The target was a lipocalin-like domain-containing protein from Pseudomonadota.

Target sequence: MVRQRFQPLFLSLLFSLSTLSACATSTSSTATPTADGIWDFTMSSPFGAVNAVVTLDTSGDALVGTFDLGNGRLWAIEEGVASTNEITFRIDRDGSPMVYDMSGTVNGATIVGIARAMGAEAPWSMTRKD

Starting nanobody binder, numbered sequentially along the chain: EVQLVESGGGLVKPGGSLRLSCAASGFTVSSYGMAWFRQAPGKEREFVSAIRIDGVIFYADSVKGRFTISRDNAKNSLYLQMNSLRAEDTAVYYCAAFVITVGDTIYFYWGQGTLVTVSS

This is the structural model for those sequences.
């Protein structure tokens, strides 16, 4: 007993070159919001209110910037990362035991986020100034 | 000269309640921000609740709805009412006063702590 699987091939199948699933997965990643610019920052925390003018610059995945609190006080951001519309960074307040771990989401003219320090959380927001 | 003395800690079963007190001396509680922190064995000290000088109150998410901070200016004291206690609330609880200096530095004055144990 011979089991043969012959199916006649129609020659017309050679023309069904379906360009299926051209993985046109090229999403427009250029729609990624940018954190670059100058922002008005506000936060109300258990330990005080913070108002600052924030300058942010991205280079690849790196985020650098400063918080200008007025009166010559500047806080440099540390360990800044920008990925798509998300940013994370740290702020070490000069002369304070508090280090803020900051995370935020960029939505065009607004960034909203959370600061964490010593187990406390505070929401913050930035509004584009430039 | 500045002192914060906590009391009211103890052993309580899960679901129970405790009221912590913090008596201040050497300063007026209404002139400072006041806070409760806690430290469980092997963990860092963490925020529980605060009342700012302007009267705005904050809670850690883990205690929100179960704990209530208050102060009594006539008794120069801070309180923490703790309800619906859980094993995770077991810690030494610290009263703190805080001030923000001209340079935006936050300085804390700490009490000695009171132990809260939540156990079956």
């Amino acid at each position: 007993m011979v089991r043969q699987r012959f199916q006649p091939l129609f020659l017309s199948l050679l023309f069904s070159l379906s360009t299926l699933s051209a993985c046109a997965t090229s999403t427009s990643s250029t729609a990624t919001p940018t954190a670059d610019g100058i922002w008005d920052f506000t936060m109300s925390s258990p330990f005080g209110a913070v108002n600052a003018v924030v300058t942010l610059d991205t280079s690849g995945d790196a985020l650098v910037g400063t918080f200008d609190l007025g009166n010559g006080r500047l806080w440099a951001i540390e360990e800044g990362v920008a990925s798509t519309n998300e940013i994370t960074f740290r702020i070490d307040r000069d002369g304070s035991p508090m280090v803020y771990d900051m995370s935020g989401t960029v939505n065009g003219a607004t960034i909203v986020g959370i600061a964490r320090a010593m187990g406390a959380e505070a929401p913050w927001s930035m509004t584009r100034k430039d | 000269e500045v002192q914060l003395v906590e009391s009211g800690g103890g052993l309580v079963k899960p679901g129970g309640s405790l009221r912590l007190s913090c008596a201040a001396s050497g300063f007026t509680v209404s002139s400072y921000g006041m806070a409760w922190f806690r430290q469980a064995p092997g963990k860092e000290r963490e925020f529980v609740s605060a009342i700012r000088i302007d009267g705005v109150i904050f809670y850690a998410d883990s205690v929100k709805g179960r704990f209530t901070i208050s102060r009594d200016n006539a008794k120069n004291s801070l309180y923490l009412q703790m309800n619906s206690l859980r094993a995770e609330d077991t810690a030494v609880y610290y009263c703190a006063a805080f001030v923000i200096t001209v340079g935006d530095t936050i300085y804390f004055y700490w009490g000695q702590g009171t132990l809260v144990t939540v156990s079956s």

All structures were modelled, and the effects on binding were predicted from those models rather than measured.

The first mutant, G103Y in the binder's CDR3, was predicted to strengthen binding and became the best design so far. The glycine had only grazed target R73, and the tyrosine made no consistent contact with the target, so the contacts did not explain the gain.

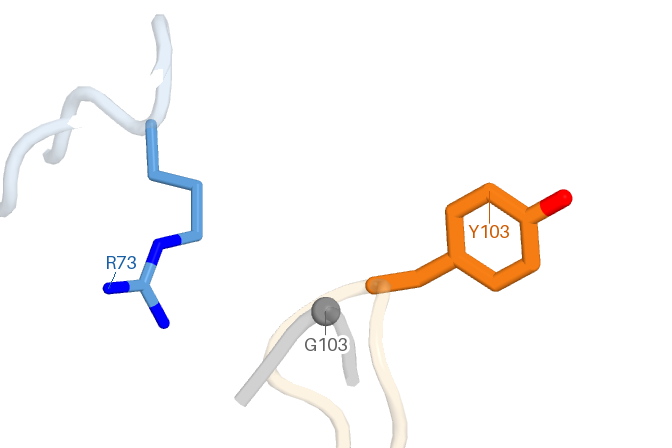
G103Y beside target R73, with the old residue in gray, the new side chain in orange and the target in blue. In every panel, a dashed line is a polar contact in that particular model; the text counts only contacts that most of the models share.

With R52Y in CDR2, predicted binding was much weaker. Binder R52 had hydrogen-bonded to target S44 and the backbone of S45 while lying against P46 and G48. The tyrosine mutant could not be placed reliably. Arginine carries several hydrogen-bond donors on a flexible stem, an arrangement that a rigid phenol probably could not imitate.

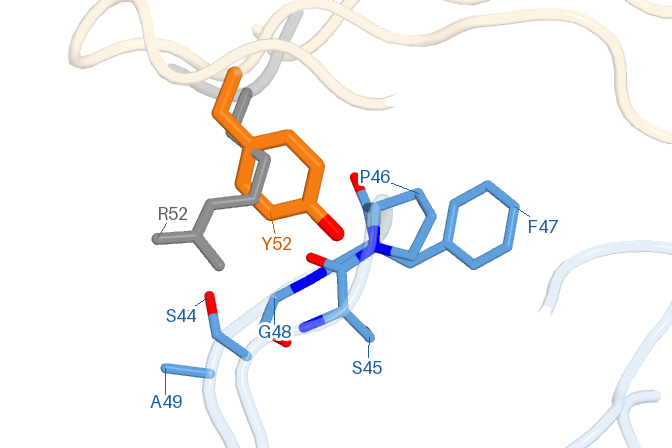
R52Y superimposed on the earlier design's pose, beside target residues S44 to A49.

The CDR2 mutant A50Q/R52L/F58L was strongly disfavored by the calculation. Binder A50 had only brushed target P46, but R52 had supplied hydrogen bonds and F58 had covered target S44, S45 and P46. No dependable binding geometry emerged. Leucine offers neither polar groups nor a flat ring, which suggested a cause, although the three effects could not be separated.

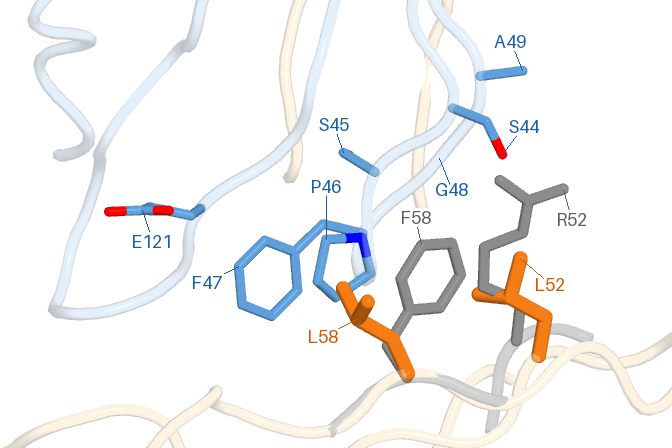
R52L and F58L overlaid on the earlier pose, with target S44 to A49 and E121.

A50V/Y103R/D104R was predicted to weaken binding greatly. Binder D104 had rested against target R73 and W75, with its backbone hydrogen-bonded to target R93. Bringing two arginines toward this already basic patch may have caused repulsion, but the modelled complex was too uncertain to show it.

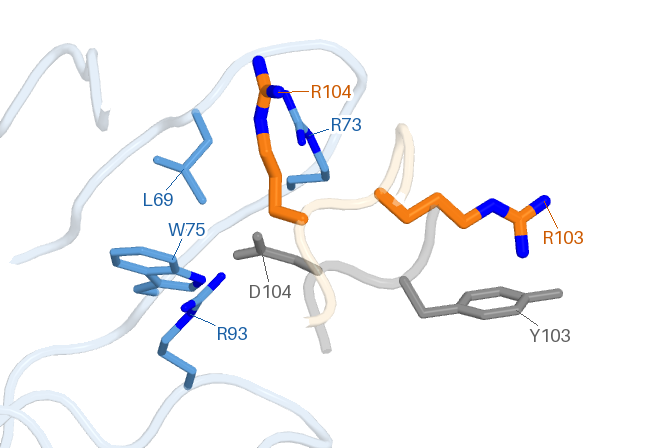
D104R and Y103R laid onto the earlier pose, near target L69, R73, W75 and R93.

Predicted binding was far weaker for R52W/F108I. These mutations altered both the arginine that bonded to target S44 and S45 and the CDR3 ring that lay against target F47 and M98. The mutant had no trustworthy placement. Either the bulky indole at 52 or the smaller, branched side chain at 108 could have been responsible.

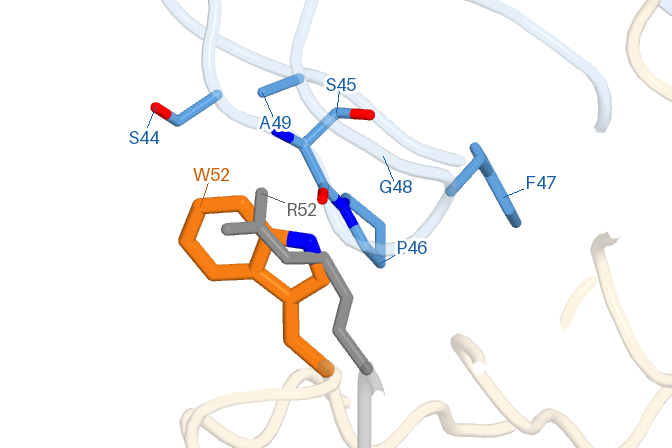
R52W alongside target residues S44 to A49.

The calculation strongly disfavored the single mutation F108Y. The phenylalanine had met the nonpolar side chains of target F47 and M98, whereas the tyrosine's contacts could not be established. Only a hydroxyl distinguishes the two residues, so the site seemed to lack either room for that group or a partner to compensate for its loss of water.

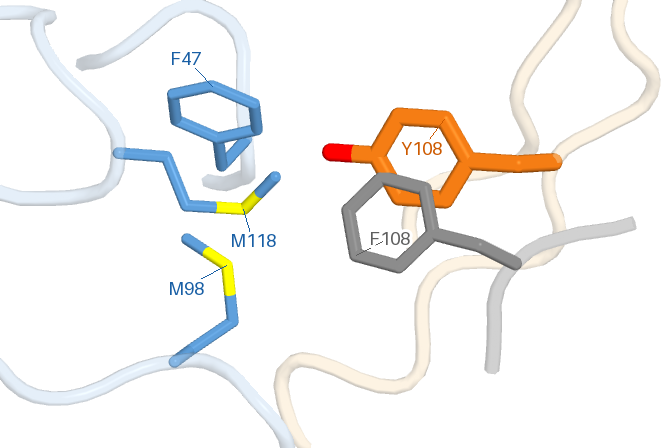
F108Y with target F47, M98 and M118.

Y103F/D104N was predicted to weaken binding. Binder Y103 had no persistent target contact at this stage, while D104 lay against target R73 and W75. Replacing the carboxylate with a neutral amide may have removed an attraction to the nearby arginines. The mutant's position was uncertain, however, and a role for the lost tyrosine hydroxyl could not be excluded.

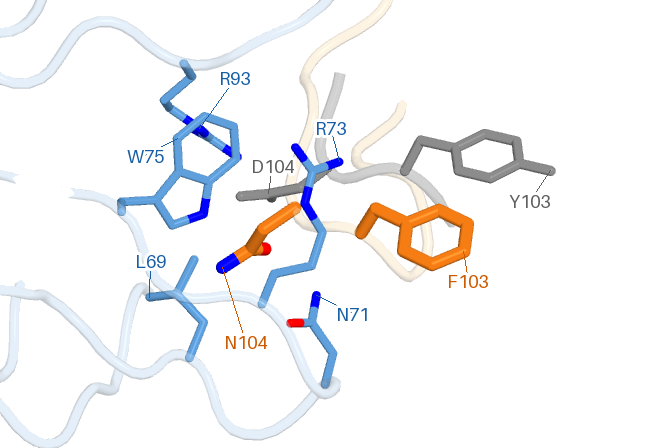
D104N and Y103F near target L69, N71, R73, W75 and R93.

The CDR3 pair V99R/T105N was favored by the calculation and joined G103Y in the best design so far. Neither valine nor arginine at 99 engaged the target consistently. Binder T105 had rested on target G95, whereas the asparagine only skimmed D94, G95 and S96. Its neighbor, binder I106, exchanged contact with target R93 for contact with P97. A repositioning of the loop may therefore have helped, though neither mutation could be credited alone.

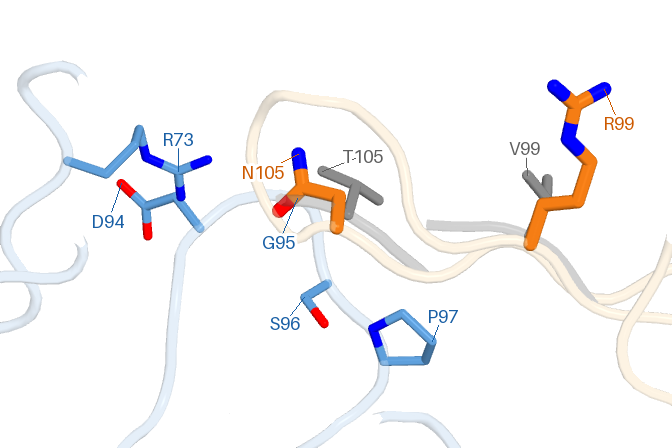
T105N and V99R with target R73 and D94 to P97.

For I100M/D104G/I106V, predicted binding was stronger, and all three mutations were carried forward. Binder I100 had scarcely reached target F47 and G48, while the longer methionine packed against G48 and V50. Glycine at 104 gave up the aspartate's salt bridge to target R73 and its contact with W75, but kept the backbone hydrogen bond to R93. Valine at 106 retained target F47 and M98 and lost P97, and the backbone of binder V102 gained a hydrogen bond to target N71. The new packing and a more accommodating backbone plausibly outweighed the lost ion pair.

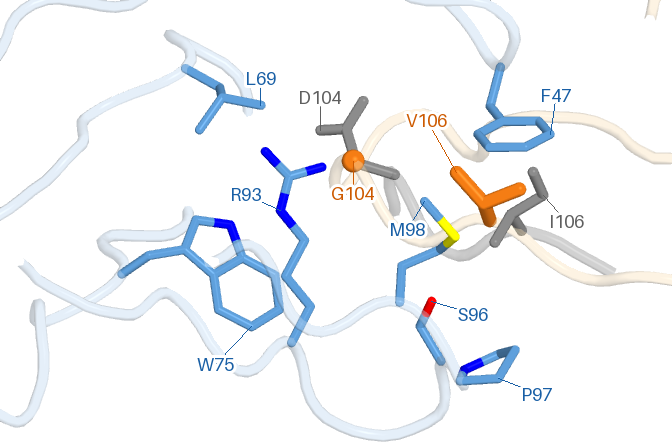
I106V and D104G among target F47, W75, R93, P97 and M98.

F58W/M100F/V106F was disfavored by the calculation. Tryptophan preserved the contacts of binder F58 and added a hydrogen bond to the backbone of target S45. In CDR3, however, F100 met target R93 instead of G48 and V50, and F106 met target S96 and M98 instead of F47 and M98. Binder V102 lost its bond to target N71, and binder Y103 lost contact with target R73. The larger rings may have displaced the loop, at a cost that a new contact between binder R45 and target M118 did not repay.

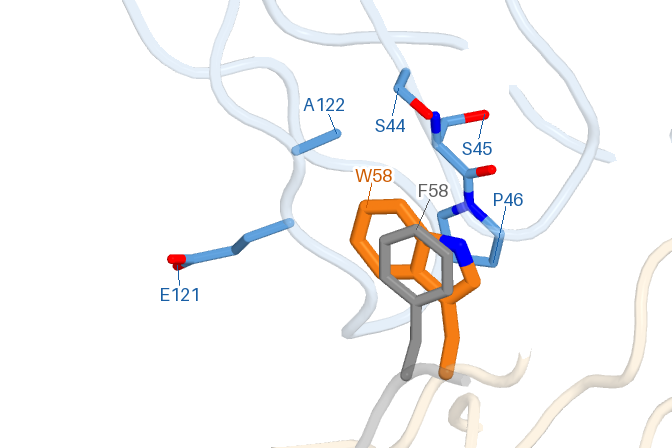
F58W beside target S44, S45, P46, E121 and A122.

A50E/G104S was predicted to weaken binding severely. It put a charged side chain where the binder's small alanine had lightly touched target P46, and replaced the glycine whose backbone bonded to target R93. The modelling gave no reliable complex, so crowding or burial of the glutamate remained a conjecture, as did strain in CDR3.

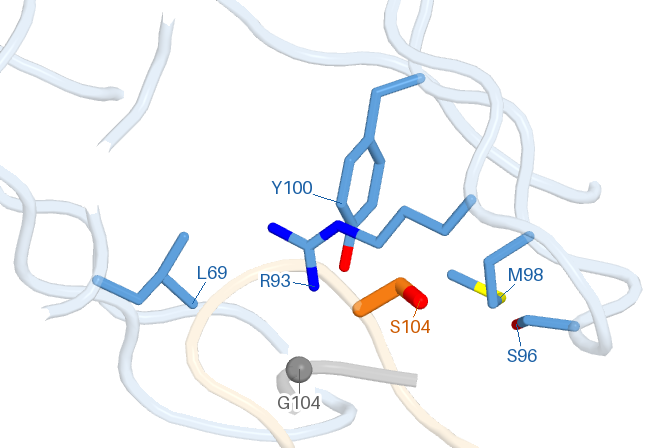
G104S superimposed on the earlier pose, with target L69, R93, S96, M98 and Y100.

Predicted binding was weaker with F98Y/G104D. Tyrosine at 98 kept the contact with target F47 and added a hydrogen bond to the backbone of P46, while aspartate recovered the salt bridge to target R73 and the packing against W75. Meanwhile, binder M100, V102 and Y103 lost their interactions with target G48, N71 and R73, respectively. The added polar bonds apparently came at the expense of the rest of the loop's fit.

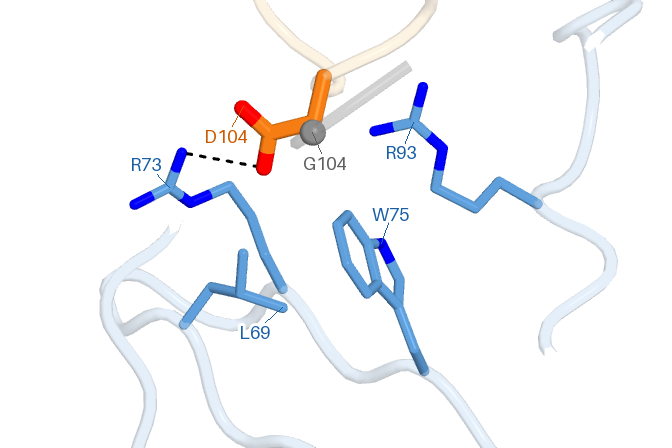
G104D with target L69, R73, W75 and R93.

The calculation heavily disfavored R52L/F58V/F98G. The original side chains had together covered the target from S44 to G48, with binder F98 lying against target F47. Their smaller replacements yielded no credible docked arrangement, as might be expected when hydrogen-bonding groups and aromatic surface are removed together.

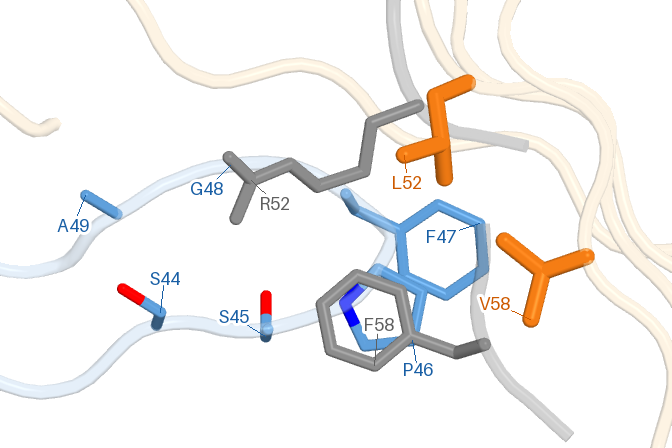
R52L and F58V beside target residues S44 to A49.

Y103G/N105T/V106I, which restored three starting residues, was predicted to weaken binding. In the best design so far, Y103 lay against target R73 and made a backbone hydrogen bond to W75, whereas glycine only brushed this region. Threonine at 105 traded target W75 for contact with G95 and a bond to the backbone of D94. Isoleucine at 106 met target R93 in place of F47 and M98. Loss of aromatic and nonpolar packing was a likely cause, and the contacts of Y103 showed how a residue's role could change with its neighbors.

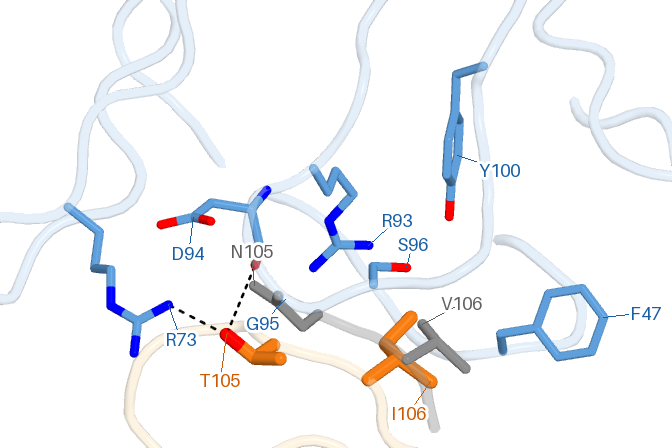
V106I and N105T near target F47, R73 and R93 to S96.

With G104E/V106T/F108Y, predicted binding was much weaker. Glutamate formed a salt bridge with target R93 and touched W75, but the backbone bond to R93 disappeared. Threonine lost the valine's contacts with target F47 and M98. Tyrosine kept target P97 and M98 but lost F47 and M118, and binder R52 no longer reached target G48. Polar groups seemed poorly suited to the patch around target F47, in agreement with the result for F108Y alone.

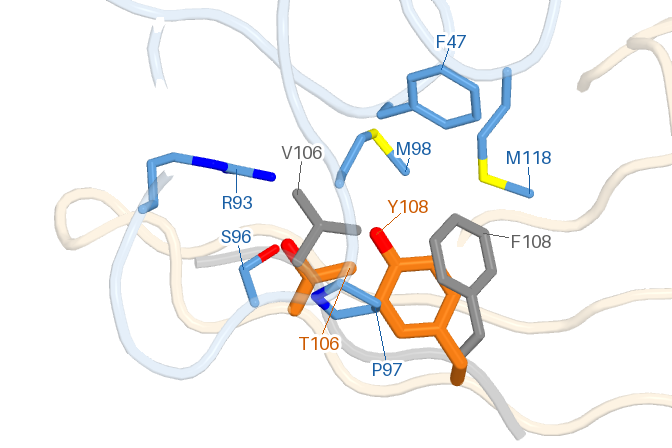
F108Y and V106T with target F47, R93, P97, M98 and M118.

M100V/G104S was disfavored by the calculation. The shorter valine lost the methionine's packing against target G48 and V50 and merely grazed target F47. Serine kept the backbone bond to target R93 and added contact with W75, while binder Y103 gained a backbone bond to target R73. Reduced reach at 100 may have outweighed these additions, although losing glycine's conformational freedom could also have mattered.

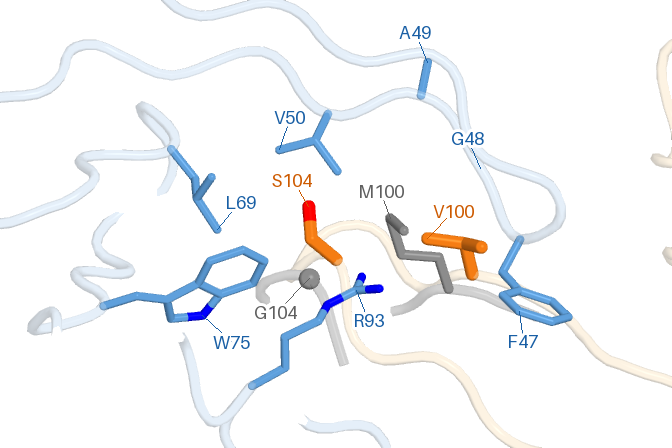
G104S and M100V with target F47 to V50, W75 and R93.

S31D/V56I/Y107E, with one mutation in each CDR, was predicted to strengthen binding and became the best design so far. None of the new side chains held a steady contact with the target, and of the old ones only Y107 had brushed it, at G95. Elsewhere, binder N105 gained packing and a hydrogen bond with target D94, and binder R45 met target M118. Binder F108 and W110 lost contact with that methionine, and binder V106 with target F47. The benefit appeared indirect, and the contacts did not identify its source.

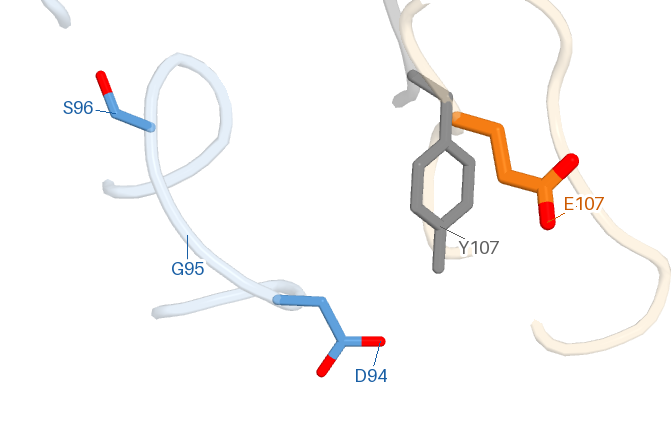
Y107E near target D94, G95 and S96.

Predicted binding was far weaker for R52G/F98L. Glycine removed the binder side chain that had bonded to target S44 and S45, and leucine replaced the ring that had rested on target F47. The mutant could not be positioned with any certainty, like every other mutant lacking R52, which suggested that this arginine helped to orient the binder.

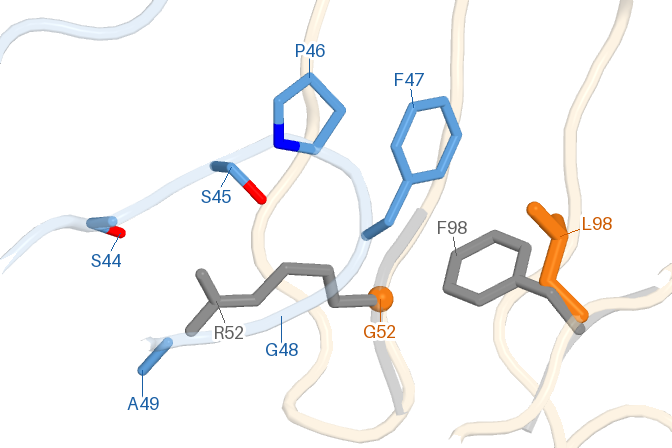
R52G and F98L overlaid on the earlier pose, beside target residues S44 to A49.

The best design overall carried S31D/V56I/V99R/I100M/G103Y/D104G/T105N/I106V/Y107E. Its predicted binding was much stronger than that of the starting nanobody, although its interface was modelled with only moderate confidence.

Final sequence: EVQLVESGGGLVKPGGSLRLSCAASGFTVSDYGMAWFRQAPGKEREFVSAIRIDGIIFYADSVKGRFTISRDNAKNSLYLQMNSLRAEDTAVYYCAAFRMTVYGNVEFYWGQGTLVTVSS

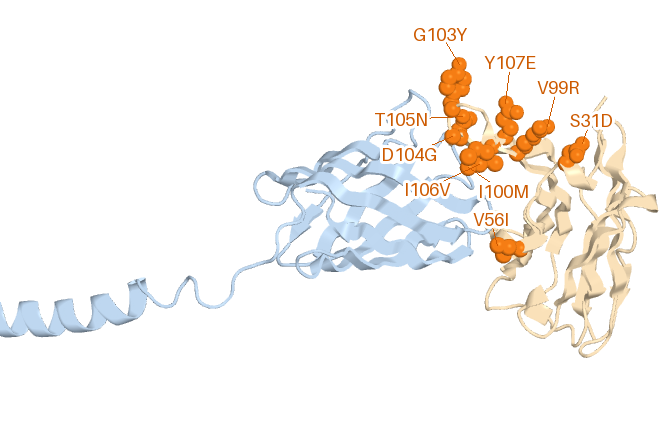
The whole final complex, with the target in pale blue, the binder in pale orange and side chains that differ from the start as orange spheres.

The predictions favored a binder that held the target's S44 to G48 segment with both hydrogen bonds and aromatic rings: arginine at 52 for target S44 and S45, phenylalanine at 58 over target S44 to P46, and phenylalanines at 98 and 108 against target F47. The framework also contributed, though it was never varied. Binder F37 met target F47 and P97, binder R45 met target M118, and binder F47 lay against target P46, F47, G119 and A120 while pairing its backbone with that of M118.

In CDR3, the calculation favored methionine at 100, tyrosine at 103, glycine at 104, asparagine at 105 and a compact, nonpolar valine at 106. In the final model, this loop made backbone hydrogen bonds to target N71, W75 and R93, bonded to target D94 through N105, and covered target M98. Of these five preferences, only the tyrosine was tested alone, so they are best treated as a set.

The predictions argued most directly against replacing binder R52 or adding a hydroxyl to F108. They also disfavored combinations that enlarged binder A50, removed the rings at 58 or 98, put arginines at 103 and 104, or placed bulky rings at 100 and 106. An extra salt bridge or hydrogen bond did not improve predicted binding when the surrounding packing was lost with it.